A tyrosine on a loop marks one edge of the binding site on this target, a gamma-butyrobetaine hydroxylase-like N-terminal domain-containing protein from Chloroflexota. Neighboring strands offer hydrophobic and acidic side chains to a helical minibinder of 63 residues. Every structure and binding outcome here is computed rather than measured.

Target sequence: MTELIKPKDIQTNNSVVVINWEDGHKSIYGARDLRLRCPCAQCIDEWTGEARLDQNTVPTQVEAVEHMLVGNYAVQFLWSDVHYTGIYTFQVLRALCMCELCSSACQ

Starting binder: SPARVAALMRRIRALGLSEEEAKRRVVAFMERLKAEGVSSSERARNLRILIDLIEEIKREQQQ

The two are predicted to dock like this:
């Protein structure tokens, strides 16, 4: 069975991003943690996959100011450090989820 | 509203802001809309418009 994993709801509050998924999973991400994992060409080397982003340049208090859906497969964030070029696929976001249901499946 | 986004765009252009300065104004504007309780669908539409403006400024300043 192929599951197209889609969010029902995305909330950007203070220092966290919350995604409630259609399959009942709930993800809570630290905003800074997501910002540090930005997949855009400014933040990650497209060829090597190595980080270009210096973690020290990202404020500890960075927030996800706003988000926009990209097609049916991703979300883009506006970060409070004025970064916006990262497009996070739902597959990537789901792979980062540490909710009880995801953690249980790994056990 | 369309009028508020248009006014911000005009102000950014009138001030001749750099890409970085424009981005800071956009962040502040989006924070205000959220605090005012503007719907998420309206906020997303406004942000797309403002990102397009930032990209225009970026291209112009790289010539």
């Amino acid at each position: 069975m192929t599951e197209l994993i889609k969010p029902k709801d995305i909330q950007t509050n203070n220092s966290v991003v919350v995604i409630n998924w259609e399959d009942g999973h709930k993800s809570i991400y630290g905003a800074r943690d997501l910002r540090l994992r930005c997949p855009c060409a400014q933040c990650i080397d497209e060829w090597t996959g190595e980080a270009r982003l210096d973690q020290n340049t990202v404020p500890t208090q960075v927030e996800a100011v706003e988000h926009m859906l990209v097609g049916n497969y991703a979300v883009q964030f506006l970060w409070s450090d004025v970064h916006y070029t990262g497009i996070y696929t739902f597959q990537v976001l789901r792979a980062l989820c540490m909710c009880e249901l995801c953690s249980s499946a790994c056990q | 509203s369309p009028a508020r986004v248009a006014a911000l765009m005009r102000r950014i252009r009138a001030l001749g802001l750099s890409e970085e300065e424009a981005k800071r104004r956009v962040v502040a504007f989006m924070e205000r809309l959220k605090a005012e309780g503007v719907s998420s669908s309206e906020r997303a539409r406004n942000l797309r418009i403002l990102i397009d403006l930032i990209e225009e400024i970026k291209r112009e300043q790289q010539q």

Each round alters the working design, the best so far, and is judged against it. Substituted residues are the binder's, and the residues they contact are the target's.

Problem: Round 1 makes Val27Ser, Glu31Asp, Arg43Tyr and Ile51Thr. In helix 2, Val27 rests against Val65, Leu78 and Val82, and Glu31 grazes Val65. In helix 3, Arg43 forms a salt bridge with Glu66, and Ile51 meets Tyr84. What follows?

Solution: The variant is predicted to bind much more weakly and has no reliable placement. Removing both hydrophobic bulk and a charge pair may explain this, but no single substitution can be blamed.

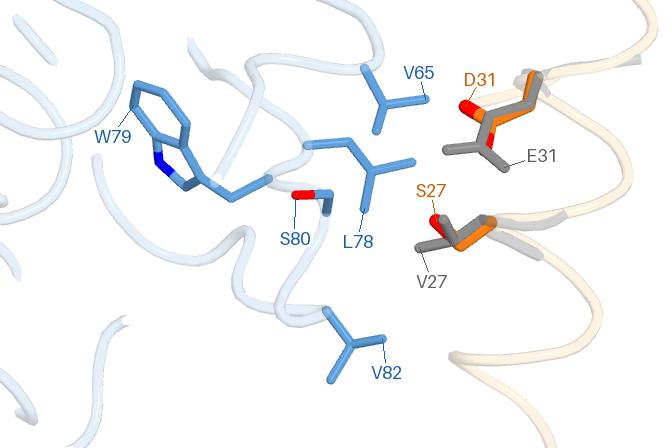
Val27Ser and Glu31Asp, overlaid on the earlier pose near Val65, Leu78 and Val82, with old side chains gray, new ones orange and target residues blue. Throughout, dashed lines are the polar contacts of just the one model drawn; a bond that most other predictions lack is treated as absent in the text.

Problem: Round 2 tries Arg43Lys at the Glu66 salt bridge and Ala44Met, where alanine brushes His67 and Met68. How does the pair fare?

Solution: The calculation strongly disfavors it and finds no trustworthy pose. Lysine keeps the charge but may lack arginine's reach, or methionine may crowd the strand.

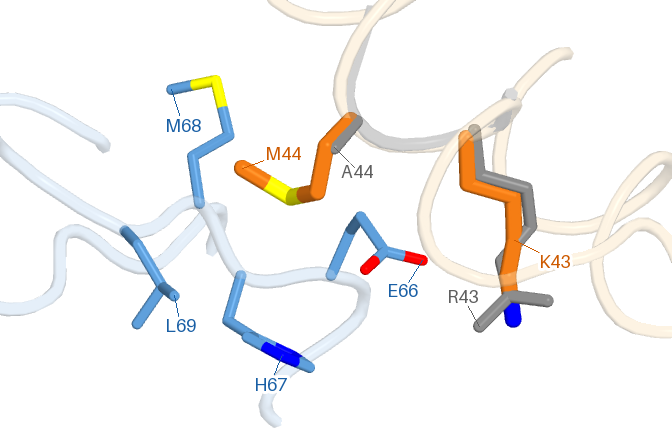
Arg43Lys and Ala44Met, overlaid on the earlier pose near Glu66, His67 and Met68.

Problem: Round 3 makes Lys34Arg in helix 2, where lysine hydrogen-bonds to Thr12, including its backbone. What does the swap do?

Solution: Tighter binding is predicted, and this becomes the working design. Arginine keeps the Thr12 bonds and adds a hydrogen bond to the Val65 backbone and a salt bridge with Glu66. Its broad guanidinium group probably spans partners that lysine cannot reach together.

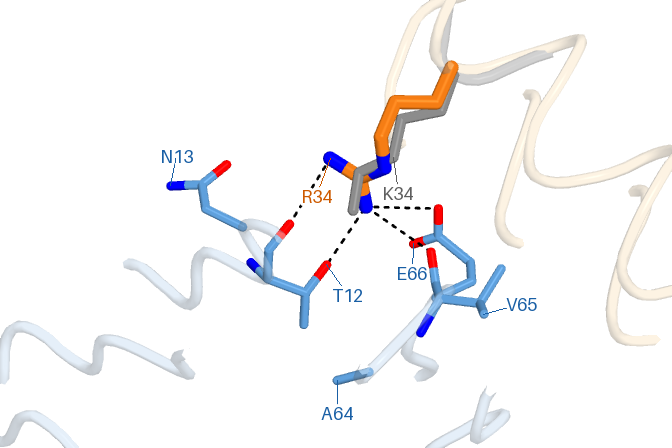
Lys34Arg with Thr12, Val65 and Glu66.

Problem: Round 4 tests Arg43Leu alone, replacing a residue that lies against Glu66 and pairs with its charge. What is the effect?

Solution: Predicted binding is far weaker, with no dependable pose. Leucine cannot form a salt bridge, and binder Arg34 apparently does not make up for the loss.

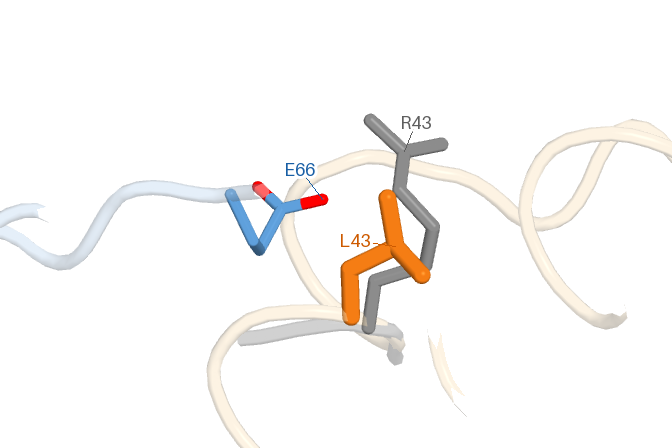
Arg43Leu, overlaid on the earlier pose beside Glu66.

Problem: Round 5 makes Ile54Leu in helix 3, against Tyr84. How do the isomers compare?

Solution: Leucine is favored by the calculation and is carried forward. It still meets Tyr84, whose hydrogen bond passes from binder Glu55 to binder Glu19, while binder Leu47 gains contact with His67. Moving the side-chain branch may let the helices settle more comfortably.

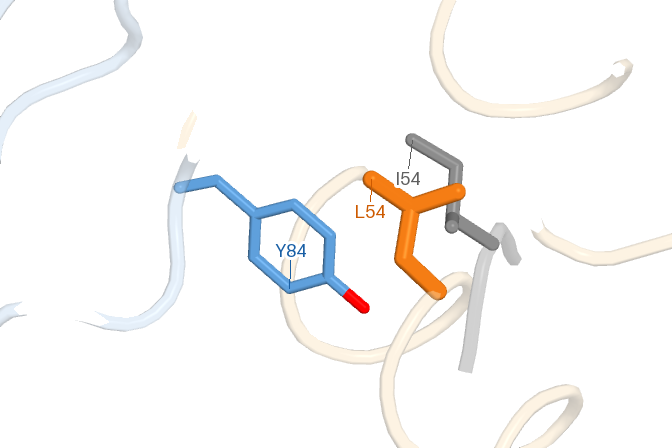
Ile54Leu beside Tyr84.

Problem: Round 6 tries Val27Met, where valine now touches Leu78 and Val82. What does a longer chain bring?

Solution: The design is predicted to bind much more weakly. Methionine also reaches Ser80, but binder Arg34 loses a hydrogen bond to Thr12 and binder Leu47 leaves His67. The extra length may shift the binder.

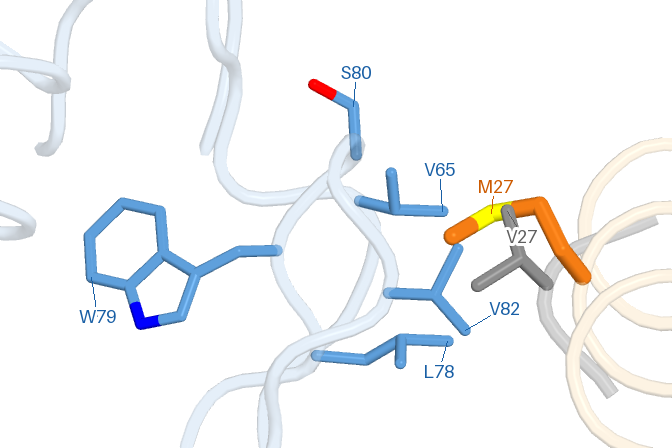
Val27Met among Leu78, Ser80 and Val82.

Problem: Round 7 combines Arg34Leu, Leu54Trp, Glu55Met and Lys58Asn. Arg34 bonds to Thr12, Val65 and Glu66, Leu54 meets Tyr84, and Glu55 and Lys58 skim Tyr84 and Thr85, with Lys58 also near Gln42. What results?

Solution: The set is heavily disfavored by the calculation, and its placement is uncertain. Leucine cannot make Arg34's polar bonds, a plausible cause, though the other substitutions may contribute.

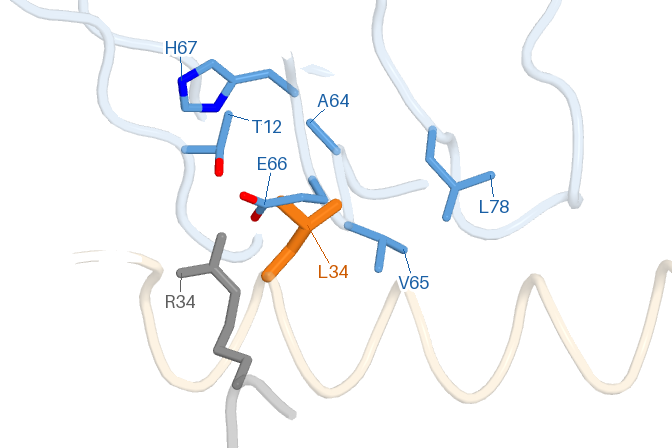
Arg34Leu, overlaid on the earlier pose near Thr12, Val65 and Glu66.

Problem: Round 8 pairs Met30Leu, at a helix 2 residue lying across Glu66 and Leu78, with Leu54Ile beside Tyr84. Which way does it go?

Solution: Much weaker binding is predicted. Leu30 keeps Glu66 but misses Leu78, binder Ile51 leaves Met68, and Tyr84's hydrogen bond returns from binder Glu19 to Glu55. Undoing round 5 probably costs something, and leucine's shorter reach at 30 may add to it.

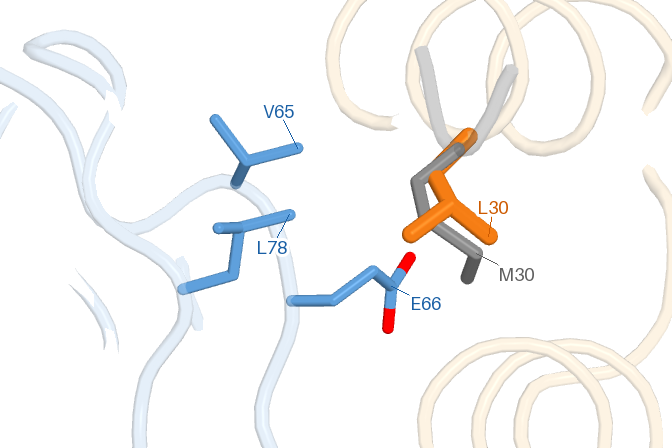
Met30Leu near Val65, Glu66 and Leu78.

Problem: Round 9 makes Val27Ile, next to Leu78 and Val82. What does one more carbon do?

Solution: The calculation strongly disfavors it. Isoleucine adds contact with Val65 and binder Lys23 bonds to the Val82 backbone, but binder Arg34 loses its bond to the Val65 backbone. These contacts do not readily explain so large a drop.

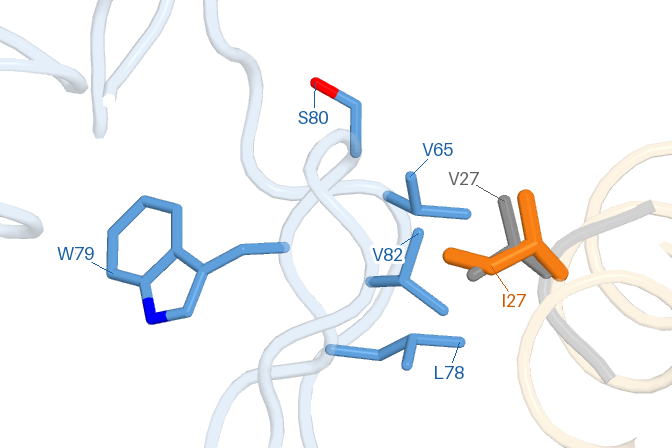
Val27Ile among Val65, Leu78 and Val82.

Problem: Round 10 tries Lys23Tyr in helix 2, where lysine leans on Val82. How is the ring received?

Solution: This variant is predicted to bind far more weakly, with no credible docking position. A rigid ring may be too bulky beside this loop.

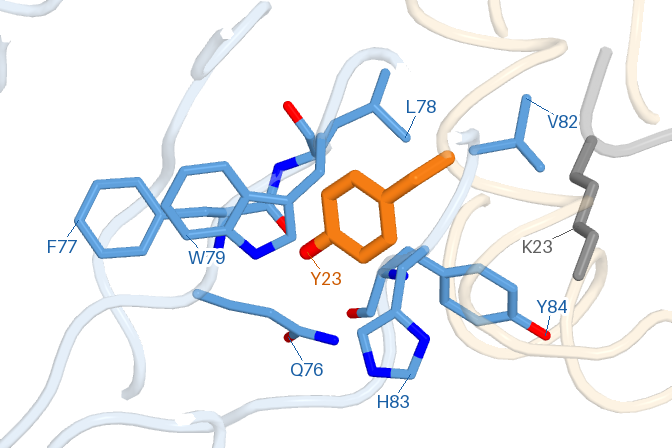
Lys23Tyr, overlaid on the earlier pose near Leu78, Val82 and Tyr84.

Problem: Round 11 joins Arg34Leu, at the link to Thr12, Val65 and Glu66, with Leu54Met at Tyr84. What happens?

Solution: Predicted binding falls sharply, and the pose is unresolved. Sharing Arg34Leu with round 7 points toward the lost polar bonds, although both rounds also alter position 54.

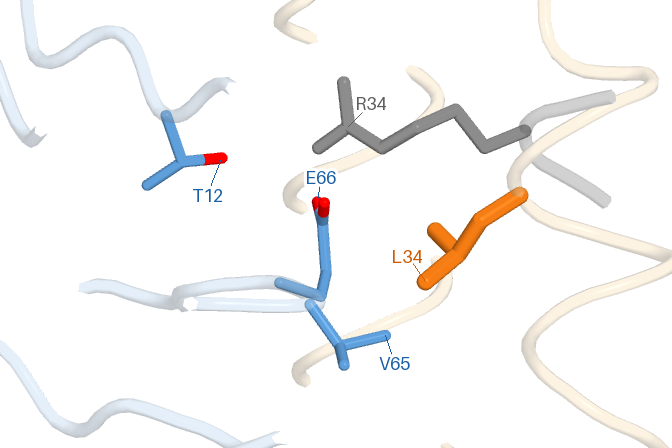
Arg34Leu, overlaid on the earlier pose beside Thr12, Val65 and Glu66.

Problem: Round 12 makes Glu31Arg and Lys58Arg. Glu31 lies against Val65, while Lys58 only grazes Gln42, Tyr84 and Thr85. What is the verdict?

Solution: The pair is predicted to bind more tightly and enters the working design. Arg31 keeps Val65 and forms a salt bridge with Glu63, binder Val27 regains Val65, and Arg58 stays peripheral. Turning likely repulsion from Glu63 into attraction is a plausible reason, though neither substitution is tested alone.

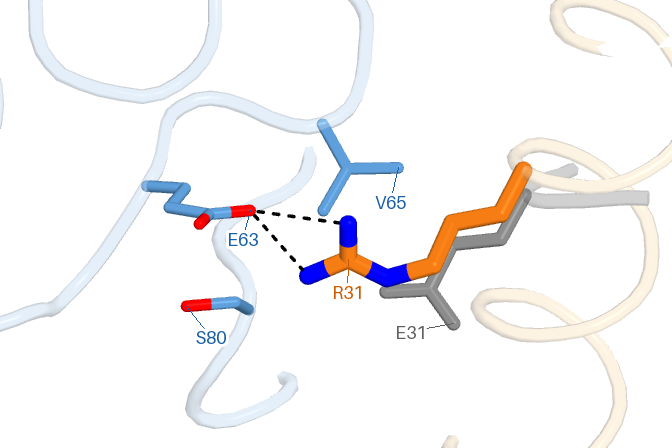
Glu31Arg with Glu63 and Val65.

Problem: Round 13 tests Arg48Trp in helix 3, where arginine lies on Met68 and hydrogen-bonds to the Leu69 backbone. How does it compare?

Solution: Tryptophan is disfavored by the calculation. It keeps the Met68 contact but drops the hydrogen bond, perhaps because the stiff ring cannot aim its donor there.

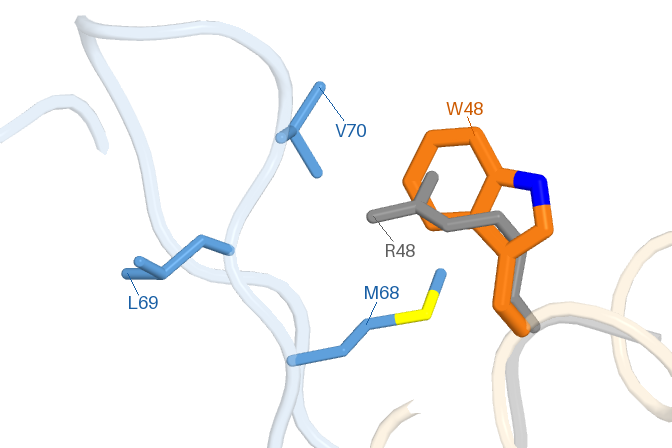
Arg48Trp beside Met68 and Leu69.

Problem: Round 14 makes Lys23Glu, Val26Ala, Arg43Gly and Arg58Leu. Lys23 touches Val82 and Tyr84, Val26 brushes Leu78, Arg43 pairs with Glu66, and Arg58 skims Gln42, Tyr84 and Thr85. What comes of this?

Solution: Far weaker binding is predicted, without a convincing pose. Given round 4, losing Arg43 could suffice, and glycine may also loosen the helix.

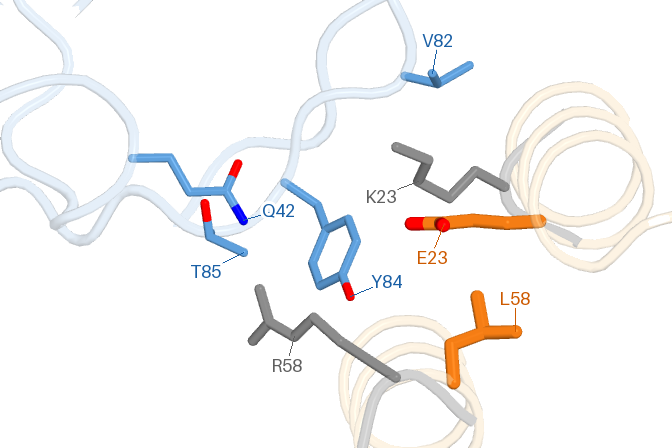
Lys23Glu and Arg58Leu, overlaid on the earlier pose near Gln42, Val82, Tyr84 and Thr85.

Problem: Round 15 makes Lys23Val, Val27Ile, Ser41Ala and Leu53Phe. Lys23 meets Val82 and Tyr84, and Val27 meets Val65, Leu78 and Val82. Ser41 and Leu53, in helix 3, have no lasting target contact. What follows?

Solution: The calculation favors the combination, which becomes the working design. Val23 and Ile27 keep their predecessors' partners, Ile27 adds Ser80, and binder Arg24 gains Val82. Ala41 and Phe53 stay off the interface. Since Val27Ile alone was disfavored in round 9, its effect seems to depend on context, perhaps on a smaller neighbor at 23.

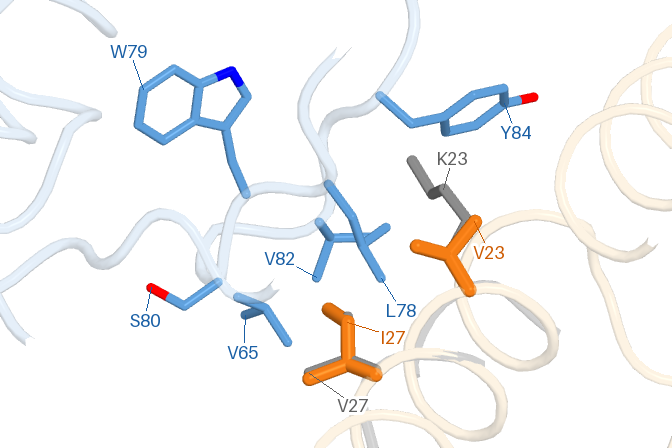
Lys23Val and Val27Ile near Val65, Leu78, Ser80, Val82 and Tyr84.

Problem: Round 16 tries Glu20Asp, Val26Ile, Ile27Val and Arg34Tyr, all in helix 2. Glu20 grazes Val82, Val26 grazes Leu78, Ile27 touches Val65, Leu78, Ser80 and Val82, and Arg34 bonds to Thr12, Val65 and Glu66. How does the set fare?

Solution: It is predicted to bind more weakly. Tyr34 holds no lasting contact, Val27 loses Ser80 and Val82, and positions 20 and 26 remain marginal. The losses at 34 and 27 could both contribute.

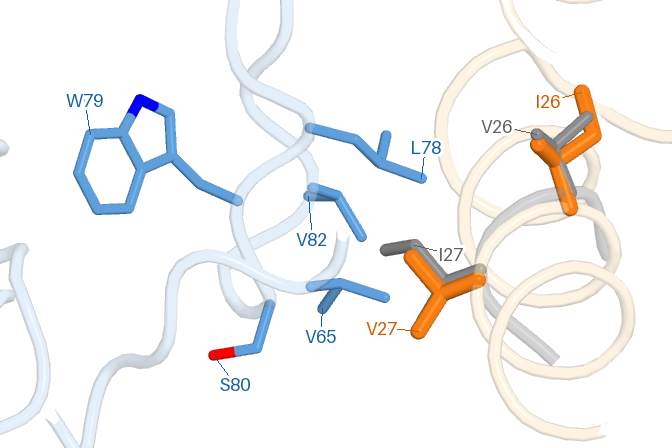
Ile27Val and Val26Ile near Val65, Leu78, Ser80 and Val82.

Problem: Round 17 makes Arg58Met, where arginine brushes Gln42, Tyr84 and Thr85. What changes?

Solution: Predicted binding is about the same, so Arg58 stays. Methionine merely grazes Tyr84, suggesting that this position contributes little.

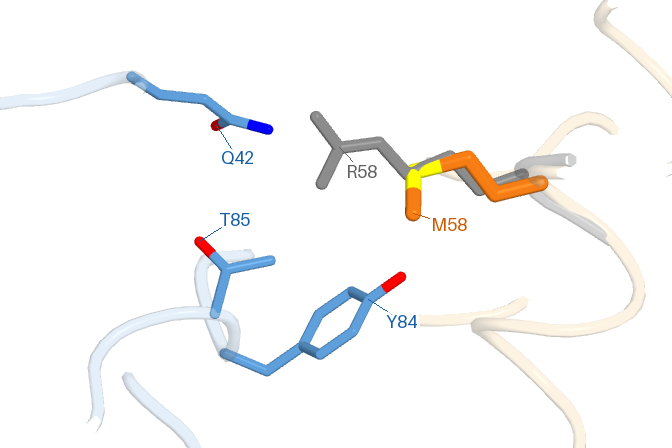
Arg58Met near Gln42, Tyr84 and Thr85.

Problem: Round 18 makes Leu15Glu in helix 1 and Gln61Glu in helix 3, neither in sustained contact with the target. What does the added charge do?

Solution: The calculation is essentially indifferent, and the working design stands. Both glutamates remain off the interface, which probably explains it.

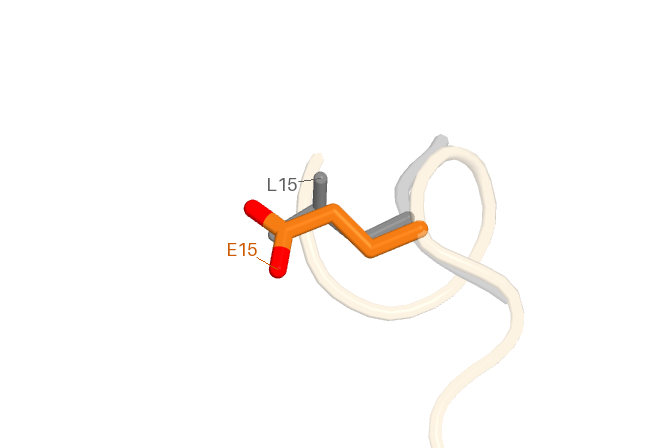
Leu15Glu, with no target residue close enough to draw.

The best design comes from round 15. It carries Lys23Val, Val27Ile, Glu31Arg, Lys34Arg, Ser41Ala, Leu53Phe, Ile54Leu and Lys58Arg, has a confidently modelled interface, and is predicted to bind far more tightly than the start.

Final binder: SPARVAALMRRIRALGLSEEEAVRRVIAFMRRLRAEGVSSAERARNLRILIDFLEEIRREQQQ

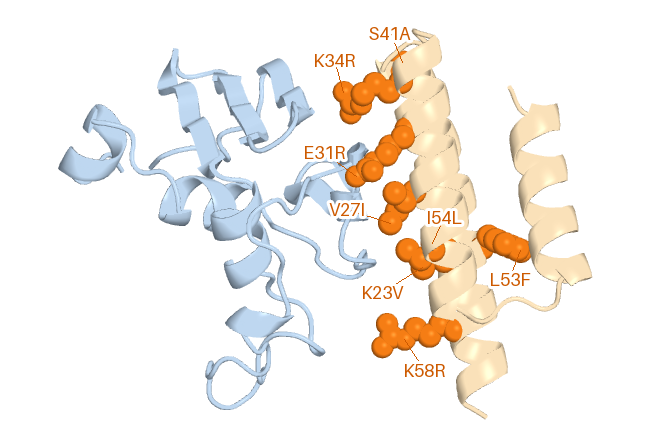
The final complex, with the target pale blue, the binder pale orange and side chains that differ from the start as orange spheres.

Against this target, the predictions favor arginines facing the acidic residues: binder Arg43 at Glu66, Arg34 linking Glu66 with Thr12 and the Val65 backbone, and probably Arg31 at Glu63. They also favor closely fitted hydrophobic side chains. Binder Val23 and Ile27 together cover the patch formed by Val65, Leu78, Val82 and Tyr84, while Met30 and Leu47 reach Leu78. Target Tyr84 takes binder Ile51, leucine in preference to isoleucine at 54, and a hydrogen bond from Glu19.

The calculation disfavors every variant that gives up binder Arg43 or Arg34, as well as tyrosine at 23, tryptophan at 48, and enlarging position 27 on its own. The substitutions tried alone at 58, or together at 15 and 61, make little predicted difference.